The target was a DUF4142 domain-containing protein from a Bacteroidota bacterium.

Target sequence: MIRAAKNSLVILFFAGSFFQSCKQNDVYAANVKALDSLSGAVNSLIKEDAKTDTVILAKAISRFNQYKQFVQQNVKDTLTKTEADFLQQFYASGNSLQNFELNRKSVKARINLINSQIDKLKQDAKNNSISEEKLIEFTNTEKKEATNLIDAGHKQQQLFYTDLQEFKTALKAVEELIKARNNGQLPTVIKDTLSL

Starting antibody Fv, with heavy (HC) and light (LC) chains each numbered sequentially: VH: EVQLVESGGGLVQPGGSLRLSCAASGFSIFSYYIHWVRQAPGKGLEWVAYIQAFNGKTYYADSVKGRFTISADTSKNTAYLQMNSLRAEDTAVYYCARGHGFGGEARFAMGYWGQGTLVTVSS VL: DIQMTQSPSSLSASVGDRVTITCRASQSIGTILAWYQQKPGKAPKLLIYSDSSLQSGVPSRFSGSRSGTDFTLTISSLQPEDFATYYCQQYNNNSGITFGQGTKVEIK

Computed backbone of the complex, before any changes:
């Protein structure tokens, strides 16, 4: 009777070890899978960024800086209400396009950082170099940061088309403002024009 | 001081027409999104349309598209809503509102509102 | 076609309570959110724009936040003047502008 109970206890200890091993492997595998999904979601911003017409963006920013400088240095008279309104729109939309380009670069750098951190976490998980508790904590931290980046990236992408349209309209009016004060000439001989 | 004053509301029969005005002061409507938003009695807010006066762009809710026309006269600093083929469900207080800003995310929020004008469409 | 689901439809609270109102967007990616207060017989008043930016002149007890598809307006310590109906409003490039159905806040 006592030997049979002792043998049952040995079986219970063996089953307990098996249960712990399965549970730990499932948690590590689940977190590695979540990190892979997160990397995929963050990398989708690269595909969205590829839709940006970077040639027209660069031309718009270059034209904005040239005409802004000209107006600041050479337009000293009192503007009409219409001229002031268009110039205000020109500054607002031009500054938004400059900020969009800076933010695009920041997003790309942030994607690289998040992917590097994900790769390190996955490596630490596979090598058993990180506790289960820390792996869960750091996975959740990366999820929060990645979600914020994705939301910010999509919001700025939807604003680009609107900013570009508003800039093109304001640009035409600022060109007339400049020509009226510069003998019908724009400040630089530029052959390229913004396509509408 | 920024102000928006609606006018032109009233009683109209179904199938009739009405033109609302939004007189702006303290700012130029040229630079801002100008919206119309309506609220049926005891109901929530429903966006109707906006205009960007400086580029002439307009946008309409599906419920009014083809029947309503938003416009602006920058020389009078006034926006308009022409409402045609009116229906009982168009009965509401109509507000005009100005965008909070004219760039970035702020331009899609409505920072300043008029006090509204009542349109009643009854058979 | 974006739907804004606002919850709760109404609530009753005491002065000093922390109050939260949630809007859920059917599409959260690319969505820009604002919050409005409307008192009976008055026009709406902007409280929060760009998810979390406080409008000038709005008391600091009001705050906005975002978590995934959920947007939250918080009143940290409810005051008697905060009795009103609150609306969220979204903008998304593909769907335009939509208001939530509103949340009525009643002071006990």
């Amino acid at each position: 009777m006592i030997r049979a109970a002792k043998n049952s206890l040995v079986i219970l200890f063996f089953a307990g070890s098996f249960f712990q091993s399965c549970k730990q492997n499932d948690v590590y595998a689940a977190n590695v899978k979540a990190l892979d999904s997160l990397s995929g979601a963050v990398n989708s911003l690269i595909k969205e960024d590829a839709k940006t017409d970077t040639v027209i963006l660069a031309k718009a920013i270059s034209r904005f800086n040239q005409y802004k400088q000209f107006v600041q240095q050479n337009v000293k008279d009192t503007l009409t209400k219409t001229e002031a309104d268009f110039l205000q729109q020109f500054y607002a939309s031009g500054n938004s396009l400059q900020n969009f380009e800076l933010n695009r670069k920041s997003v790309k750098a942030r994607i690289n950082l998040i992917n590097s951190q994900i790769d390190k976490l996955k490596q630490d998980a596979k090598n058993n170099s990180i506790s289960e508790e820390k792996l869960i904590e750091f996975t959740n931290t990366e999820k929060k940061e990645a979600t914020n980046l994705i939301d910010a990236g999509h919001k700025q992408q939807q604003l680009f088309y609107t900013d570009l349209q508003e800039f093109k309209t304001a640009l035409k009016a600022v060109e007339e403002l400049i020509k009226a004060r510069n003998n019908g000439q724009l400040p630089t001989v530029i052959k390229d024009t913004l396509s509408l | 001081e920024v102000q928006l004053v609606e006018s032109g509301g009233g009683l109209v029969q179904p199938g009739g027409s009405l033109r609302l005005s939004c007189a702006a002061s303290g700012f130029s409507i040229f630079s801002y999104y100008i919206h119309w938003v309506r609220q049926a009695p005891g109901k929530g807010l429903e966006w109707v349309a906006y205009i960007q006066a400086f580029n002439g762009k307009t946008y309409y809710a599906d419920s009014v598209k083809g029947r309503f026309t938003i416009s602006a006269d920058t020389s009078k600093n006034t926006a308009y809503l022409q409402m045609n083929s009116l229906r009982a469900e168009d009965t509401a207080v109509y507000y005009c509102a100005r965008g909070h800003g004219f760039g970035g995310e702020a331009r899609f929020a409505m920072g300043y509102w008029g006090q509204g004008t009542l349109v009643t469409v009854s058979s | 076609d974006i739907q804004m689901t606002q919850s709760p439809s109404s609530l009753s609270a005491s002065v000093g309570d922390r109050v939260t109102i949630t809007c859920r967007a059917s599409q959260s990616i690319g969505t820009i959110l604002a919050w409005y207060q409307q008192k009976p017989g008055k026009a709406p008043k902007l409280l929060i724009y760009s998810d979390s930016s406080l409008q000038s002149g709005v008391p600091s007890r009001f705050s906005g936040s975002r978590s995934g598809t959920d947007f939250t307006l918080t009143i940290s310590s409810l005051q008697p003047e905060d009795f009103a109906t609150y609306y969220c409003q979204q903008y998304n490039n593909n769907s335009g502008i939509t208001f939530g159905q509103g949340t009525k806040v009643e002071i006990k």

No binder was made or tested; all structures and binding effects are computed predictions.

## HC F30R/S31I

HC F30 packed against target D85 and F86, and the HC S31 backbone hydrogen-bonded to target Q89. Introducing F30R/S31I gave tighter predicted binding, and this variant became the reference. R30 kept the packing and added a hydrogen bond to target T82 and a salt bridge to D85. I31 traded its bond for packing on D85. Either substitution could have contributed.

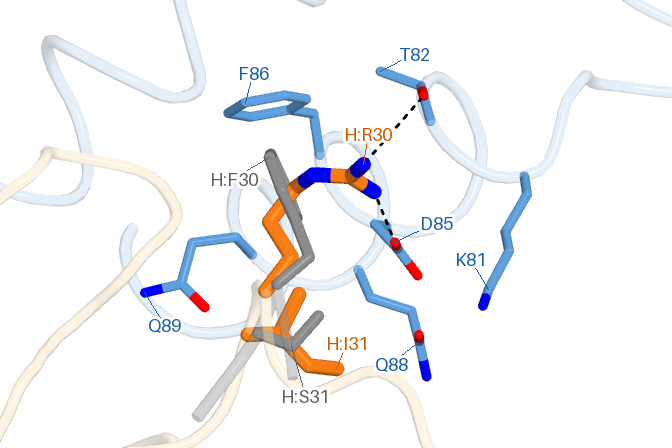
HC F30R/S31I near target T82, D85, F86 and Q89, with old side chains gray, new ones orange and target residues blue. The close-ups each come from a single predicted structure, whose polar contacts are dashed; the text counts only contacts that most of the models share.

## HC Q52F, LC Y91F

HC Q52 hydrogen-bonded to target E166, while LC Y91 had no stable contact. The Q52F/Y91F variant was predicted to bind more tightly and became the reference. F52 packed against target Q89 and E166, whereas F91 only grazed Q158 and L159. The broad ring at HC 52 plausibly covered this surface better than glutamine.

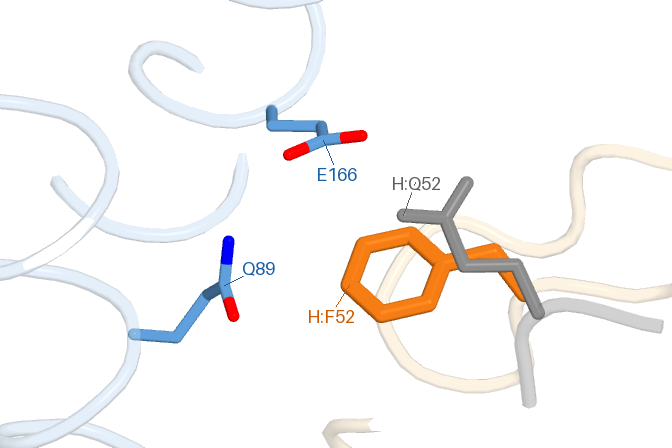
HC Q52F beside target Q89 and E166.

## HC R30L, LC I32Y

HC R30 formed a salt bridge with target D85, and LC I32 rested against target K155. Predicted affinity for R30L/I32Y fell sharply. The variant could not be placed reliably on the target, so contacts offered no explanation.

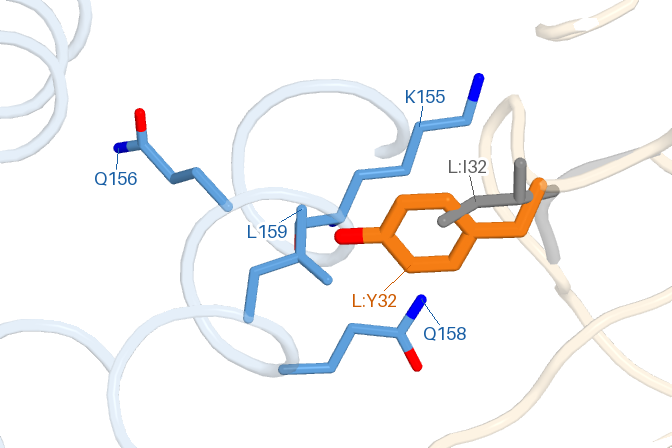
LC I32Y, overlaid on the reference pose, near target K155, Q158 and L159.

## HC F102N, LC S52D

HC F102 packed against target Q88, and LC S52 had no stable contact. Introducing F102N/S52D tightened predicted binding, and both were carried into the reference. N102 only brushed target Q88, Q89 and A92, and D52 made no lasting contact, leaving the gain unexplained.

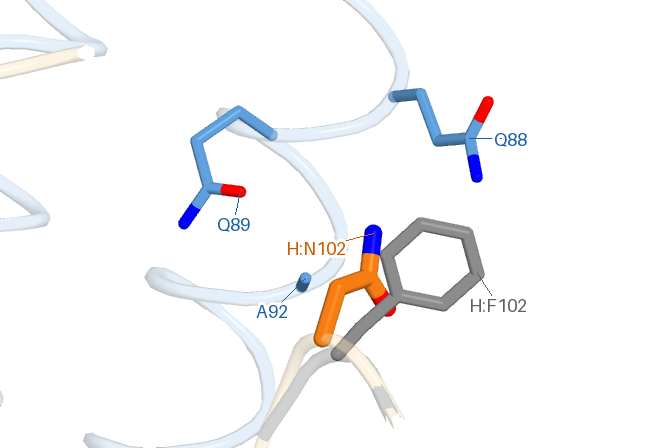
HC F102N near target Q88, Q89 and A92.

## HC Y33H/F52Q

HC Y33 hydrogen-bonded to target E166, and HC F52 lay against Q89 and E166. Y33H/F52Q was predicted to bind far more loosely than the reference. Both new residues made only marginal contact. Losing the hydroxyl bond and the ring packing together probably left E166 poorly engaged.

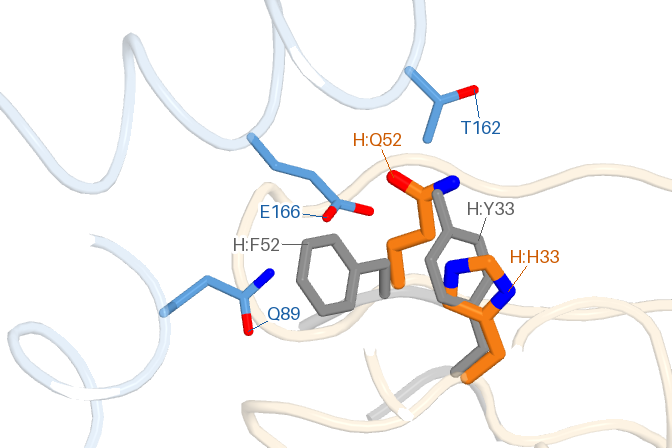
HC Y33H/F52Q around target Q89, T162 and E166.

## HC R30S, LC T31N

HC R30 packed on target T82 and paired with D85, while LC T31 grazed target K155. Predicted affinity for R30S/T31N stayed about level, and the reference was retained. S30 hydrogen-bonded to D85, and N31 remained peripheral. The salt bridge appeared dispensable, although a new LC G68 backbone bond to target D151 may have compensated.

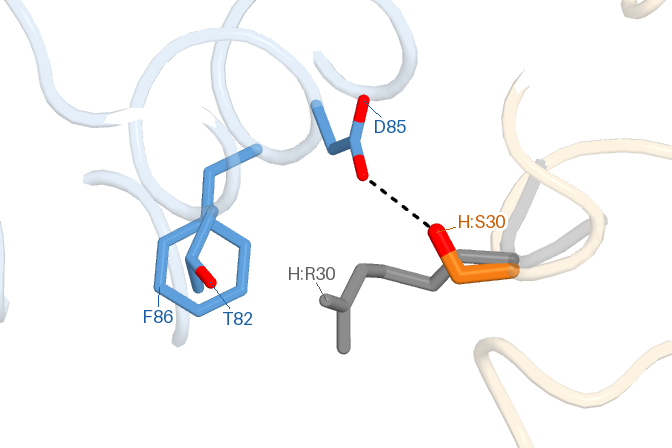
HC R30S near target T82, D85 and F86.

## HC S28N/F52I

HC S28 hydrogen-bonded to target D85, and HC F52 covered target Q89 and E166. Introducing S28N/F52I greatly loosened predicted binding. N28 kept the bond, but I52 scarcely reached E166. Loss of the ring was the likelier cause, since a shorter, branched side chain spans less surface.

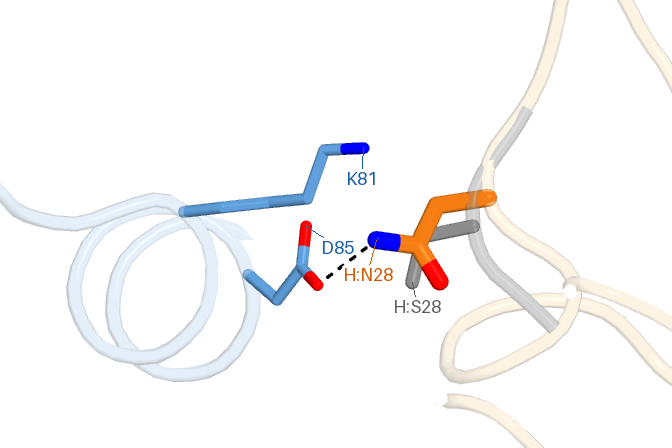
HC S28N beside target K81 and D85.

## HC A109S, LC N94R

Neither HC A109 nor LC N94 touched the target consistently. A109S/N94R was predicted to bind on par with the reference and was not kept. Both replacements also stayed out of contact, which probably explained the tolerance.

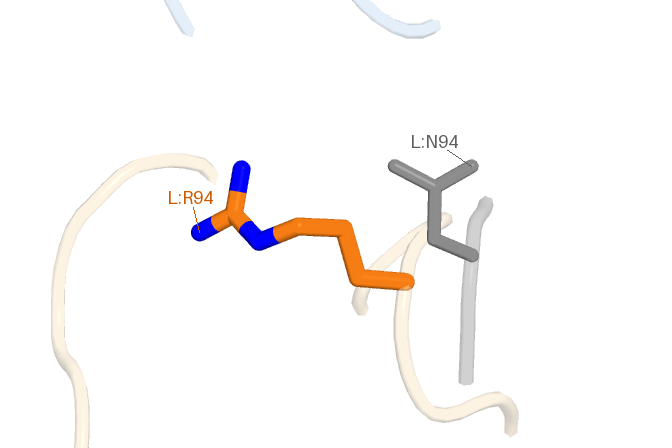
LC N94R, with no target residue close enough to show.

## HC I34T, LC N93G

HC I34 had no stable contact, while LC N93 hydrogen-bonded to target Q158 and T162. Predicted affinity for I34T/N93G was essentially unchanged, and the reference stood. T34 stayed off the target, and G93 retained only the backbone bond to Q158, suggesting that the asparagine side chain added little.

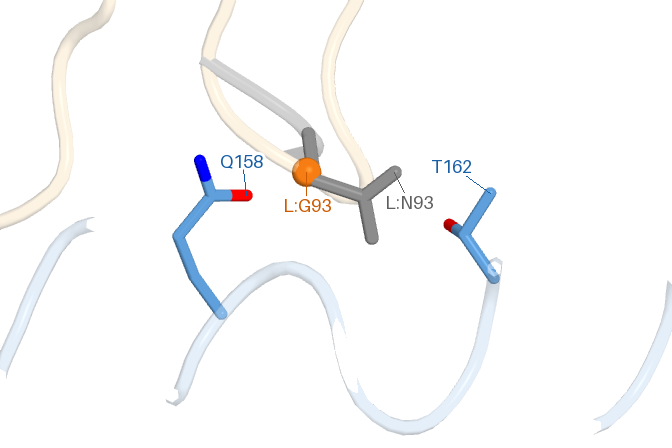
LC N93G near target Q158 and T162.

## HC E105D/A109S

HC E105 formed a salt bridge with target K155, and HC A109 lay outside the interface. Introducing E105D/A109S left predicted binding steady, so neither was kept. The shorter D105 lost the bridge and only brushed target L159, while S109 stayed clear. LC D51, which also paired with K155, may have made the bridge redundant.

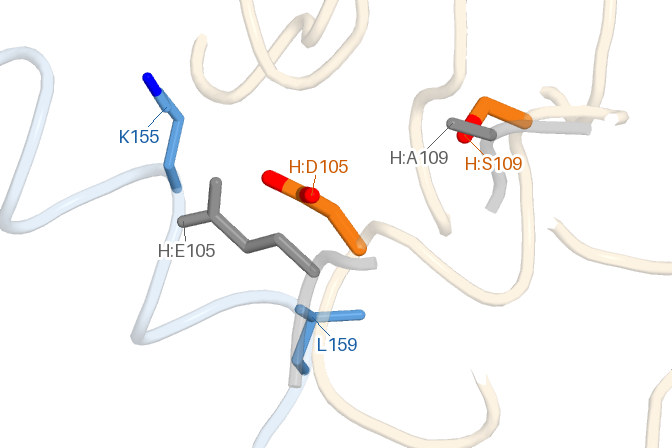
HC E105D/A109S with target K155 and L159.

## HC F52R/F54L

HC F52 packed on target Q89 and E166, and HC F54 on target F86, Q89, T169 and A170. F52R/F54L was predicted to bind more loosely than the reference. R52 hydrogen-bonded to Q89 and formed a salt bridge with E166. L54 kept most of the packing but lost A170, and HC N55 left T169. The new polar bonds apparently did not make up for two lost rings.

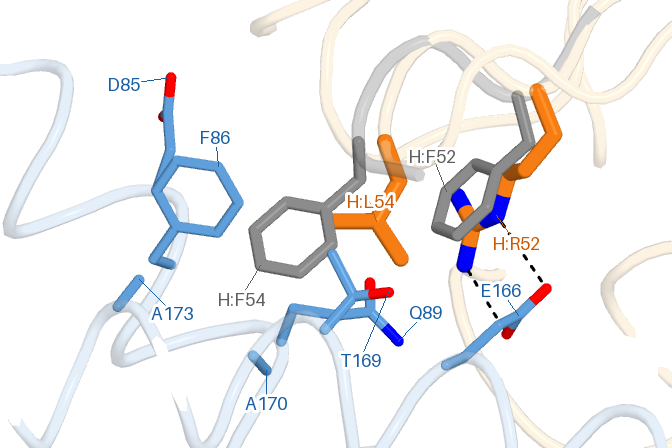
HC F52R/F54L among target F86, Q89, E166, T169 and A170.

## HC R30N, LC I32D

HC R30 contacted target T82 and D85, and LC I32 packed against target K155 and L159. Predicted affinity for R30N/I32D dropped steeply. N30 barely met D85, and D32 formed no salt bridge with K155. Since serine had been tolerated at HC 30, lost hydrophobic packing at LC 32 was the stronger suspect.

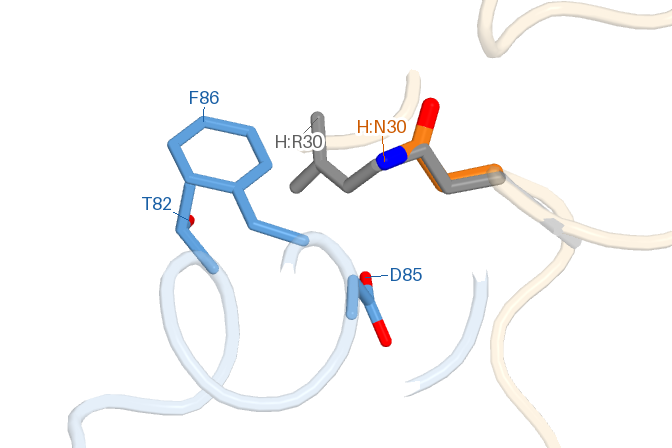
HC R30N near target T82, D85 and F86.

## LC I32Q/S50Y

LC I32 sat against target K155 and L159, while LC S50 grazed K155. Introducing I32Q/S50Y gave much looser predicted binding. Y50 packed on K155, Q32 lay against target Q158, and the binder shifted. LC I29 lost target H154, and LC G30 lost its bond to Q158, suggesting that the pair unseated this loop.

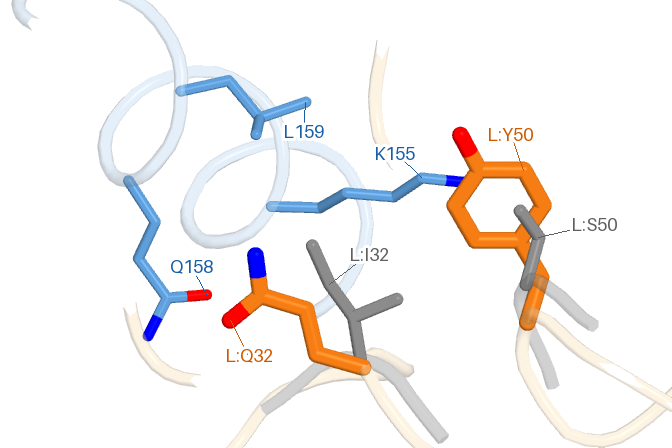
LC I32Q/S50Y around target K155, Q158 and L159.

## HC S28N, LC I32L

HC S28 bonded to target D85, and LC I32 contacted target K155 and L159. S28N/I32L was predicted to bind far less tightly than the reference. N28 kept its bond and added packing on target K81. L32 lay against Q158 instead of K155 and L159, and the LC I29 and G30 contacts were again lost. Isoleucine's shape thus seemed to matter beyond its hydrophobicity, although S28N was not ruled out.

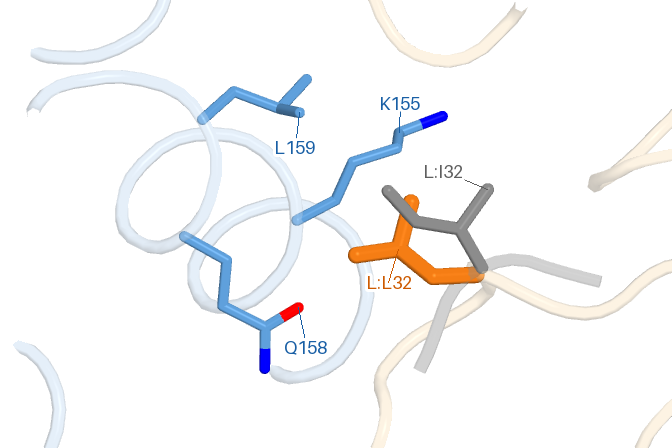
LC I32L near target K155, Q158 and L159.

## HC Y33F, LC I29F

HC Y33 hydrogen-bonded to target E166, and LC I29 packed on target H154. Predicted affinity for Y33F/I29F went down. F29 extended its packing to target I150 and D151, but F33 lost stable contact, and LC I32 left target L159. The missing hydroxyl was a plausible cause, though the bulkier F29 may have contributed.

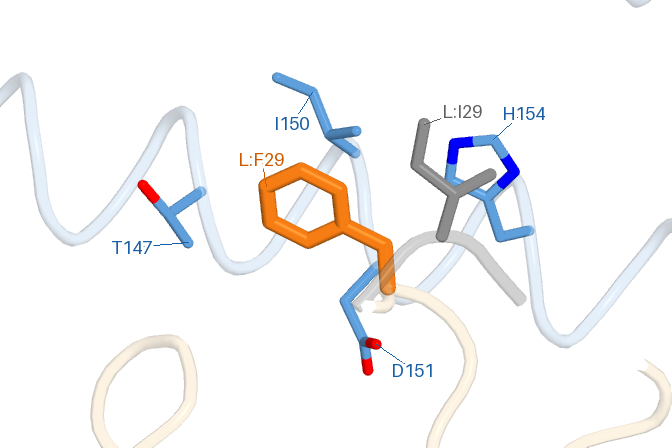
LC I29F beside target I150, D151 and H154.

## HC R30G, LC T31P

HC R30 engaged target T82 and D85, and LC T31 lightly touched target K155. Introducing R30G/T31P left predicted binding about the same, and the reference was retained. G30 made no stable contact, while P31 grazed K155 and Q158. New hydrogen bonds from HC K57 to target T162 and from the LC S28 backbone to target H154 may have offset the lost contacts.

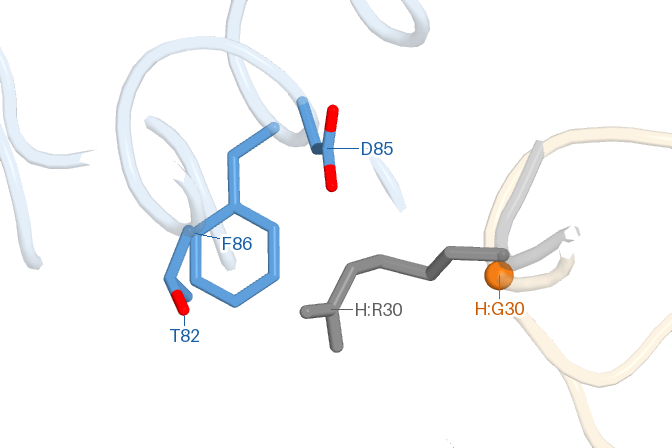
HC R30G near target T82, D85 and F86.

## HC F54H/G104L

HC F54 packed among target F86, Q89, T169 and A170, and the HC G104 backbone hydrogen-bonded to target S96. F54H/G104L was predicted to bind much more weakly, and no reliable binding mode emerged. Histidine may have suited the partly nonpolar patch poorly, or leucine may have crowded the loop.

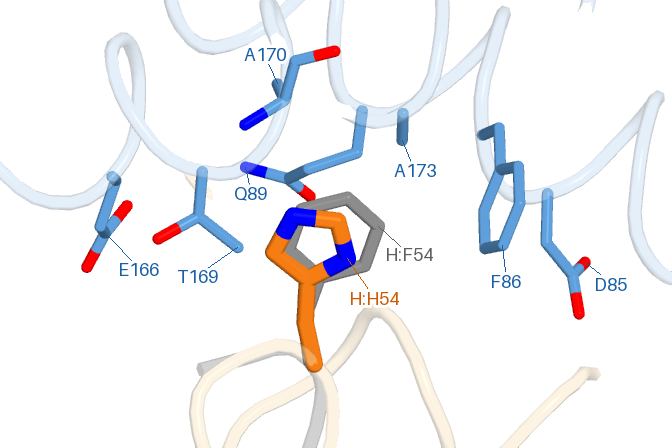
HC F54H, overlaid on the reference pose, near target F86, Q89, T169 and A170.

## Final design and target preferences

The best design combined HC F30R/S31I/Q52F/F102N with LC S52D/Y91F. It was predicted to bind far more tightly than the starting Fv, with a confidently modelled interface.

Final sequence: VH: EVQLVESGGGLVQPGGSLRLSCAASGFSIRIYYIHWVRQAPGKGLEWVAYIFAFNGKTYYADSVKGRFTISADTSKNTAYLQMNSLRAEDTAVYYCARGHGNGGEARFAMGYWGQGTLVTVSS VL: DIQMTQSPSSLSASVGDRVTITCRASQSIGTILAWYQQKPGKAPKLLIYSDDSLQSGVPSRFSGSRSGTDFTLTISSLQPEDFATYYCQQFNNNSGITFGQGTKVEIK

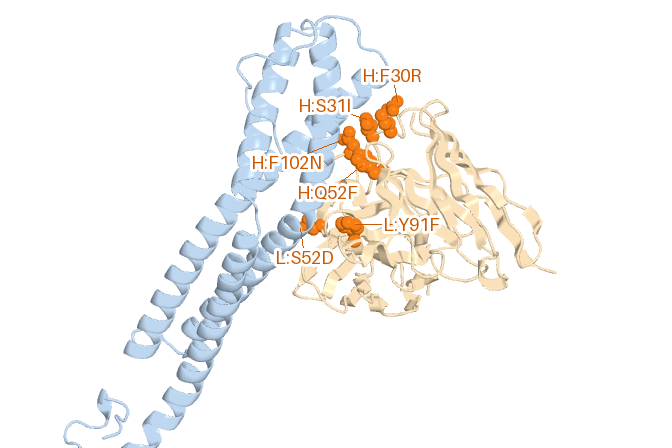
The final complex, with the target pale blue, the binder pale orange and substituted side chains as orange spheres.

Because substitutions came in pairs, individual roles remained inferences. The predictions favored phenylalanine at HC 52 and 54 over the helical surface around target F86, Q89, E166 and T169, with tyrosine at HC 33 bonding to E166. They also favored isoleucine at LC 32 against target K155 and L159, as every variant replacing it fared far worse.

Around these sites, the best model paired HC R107 with target D163 and E166, LC D51 with K155, and LC R66 with D151, although none of these was varied. The side chains at HC 30, HC 105, LC 31 and LC 93 appeared more forgiving. The predictions argued against replacing LC I32, removing the HC 52 or 54 rings, or losing the HC Y33 hydroxyl, and gave no support to changing HC S28 or G104.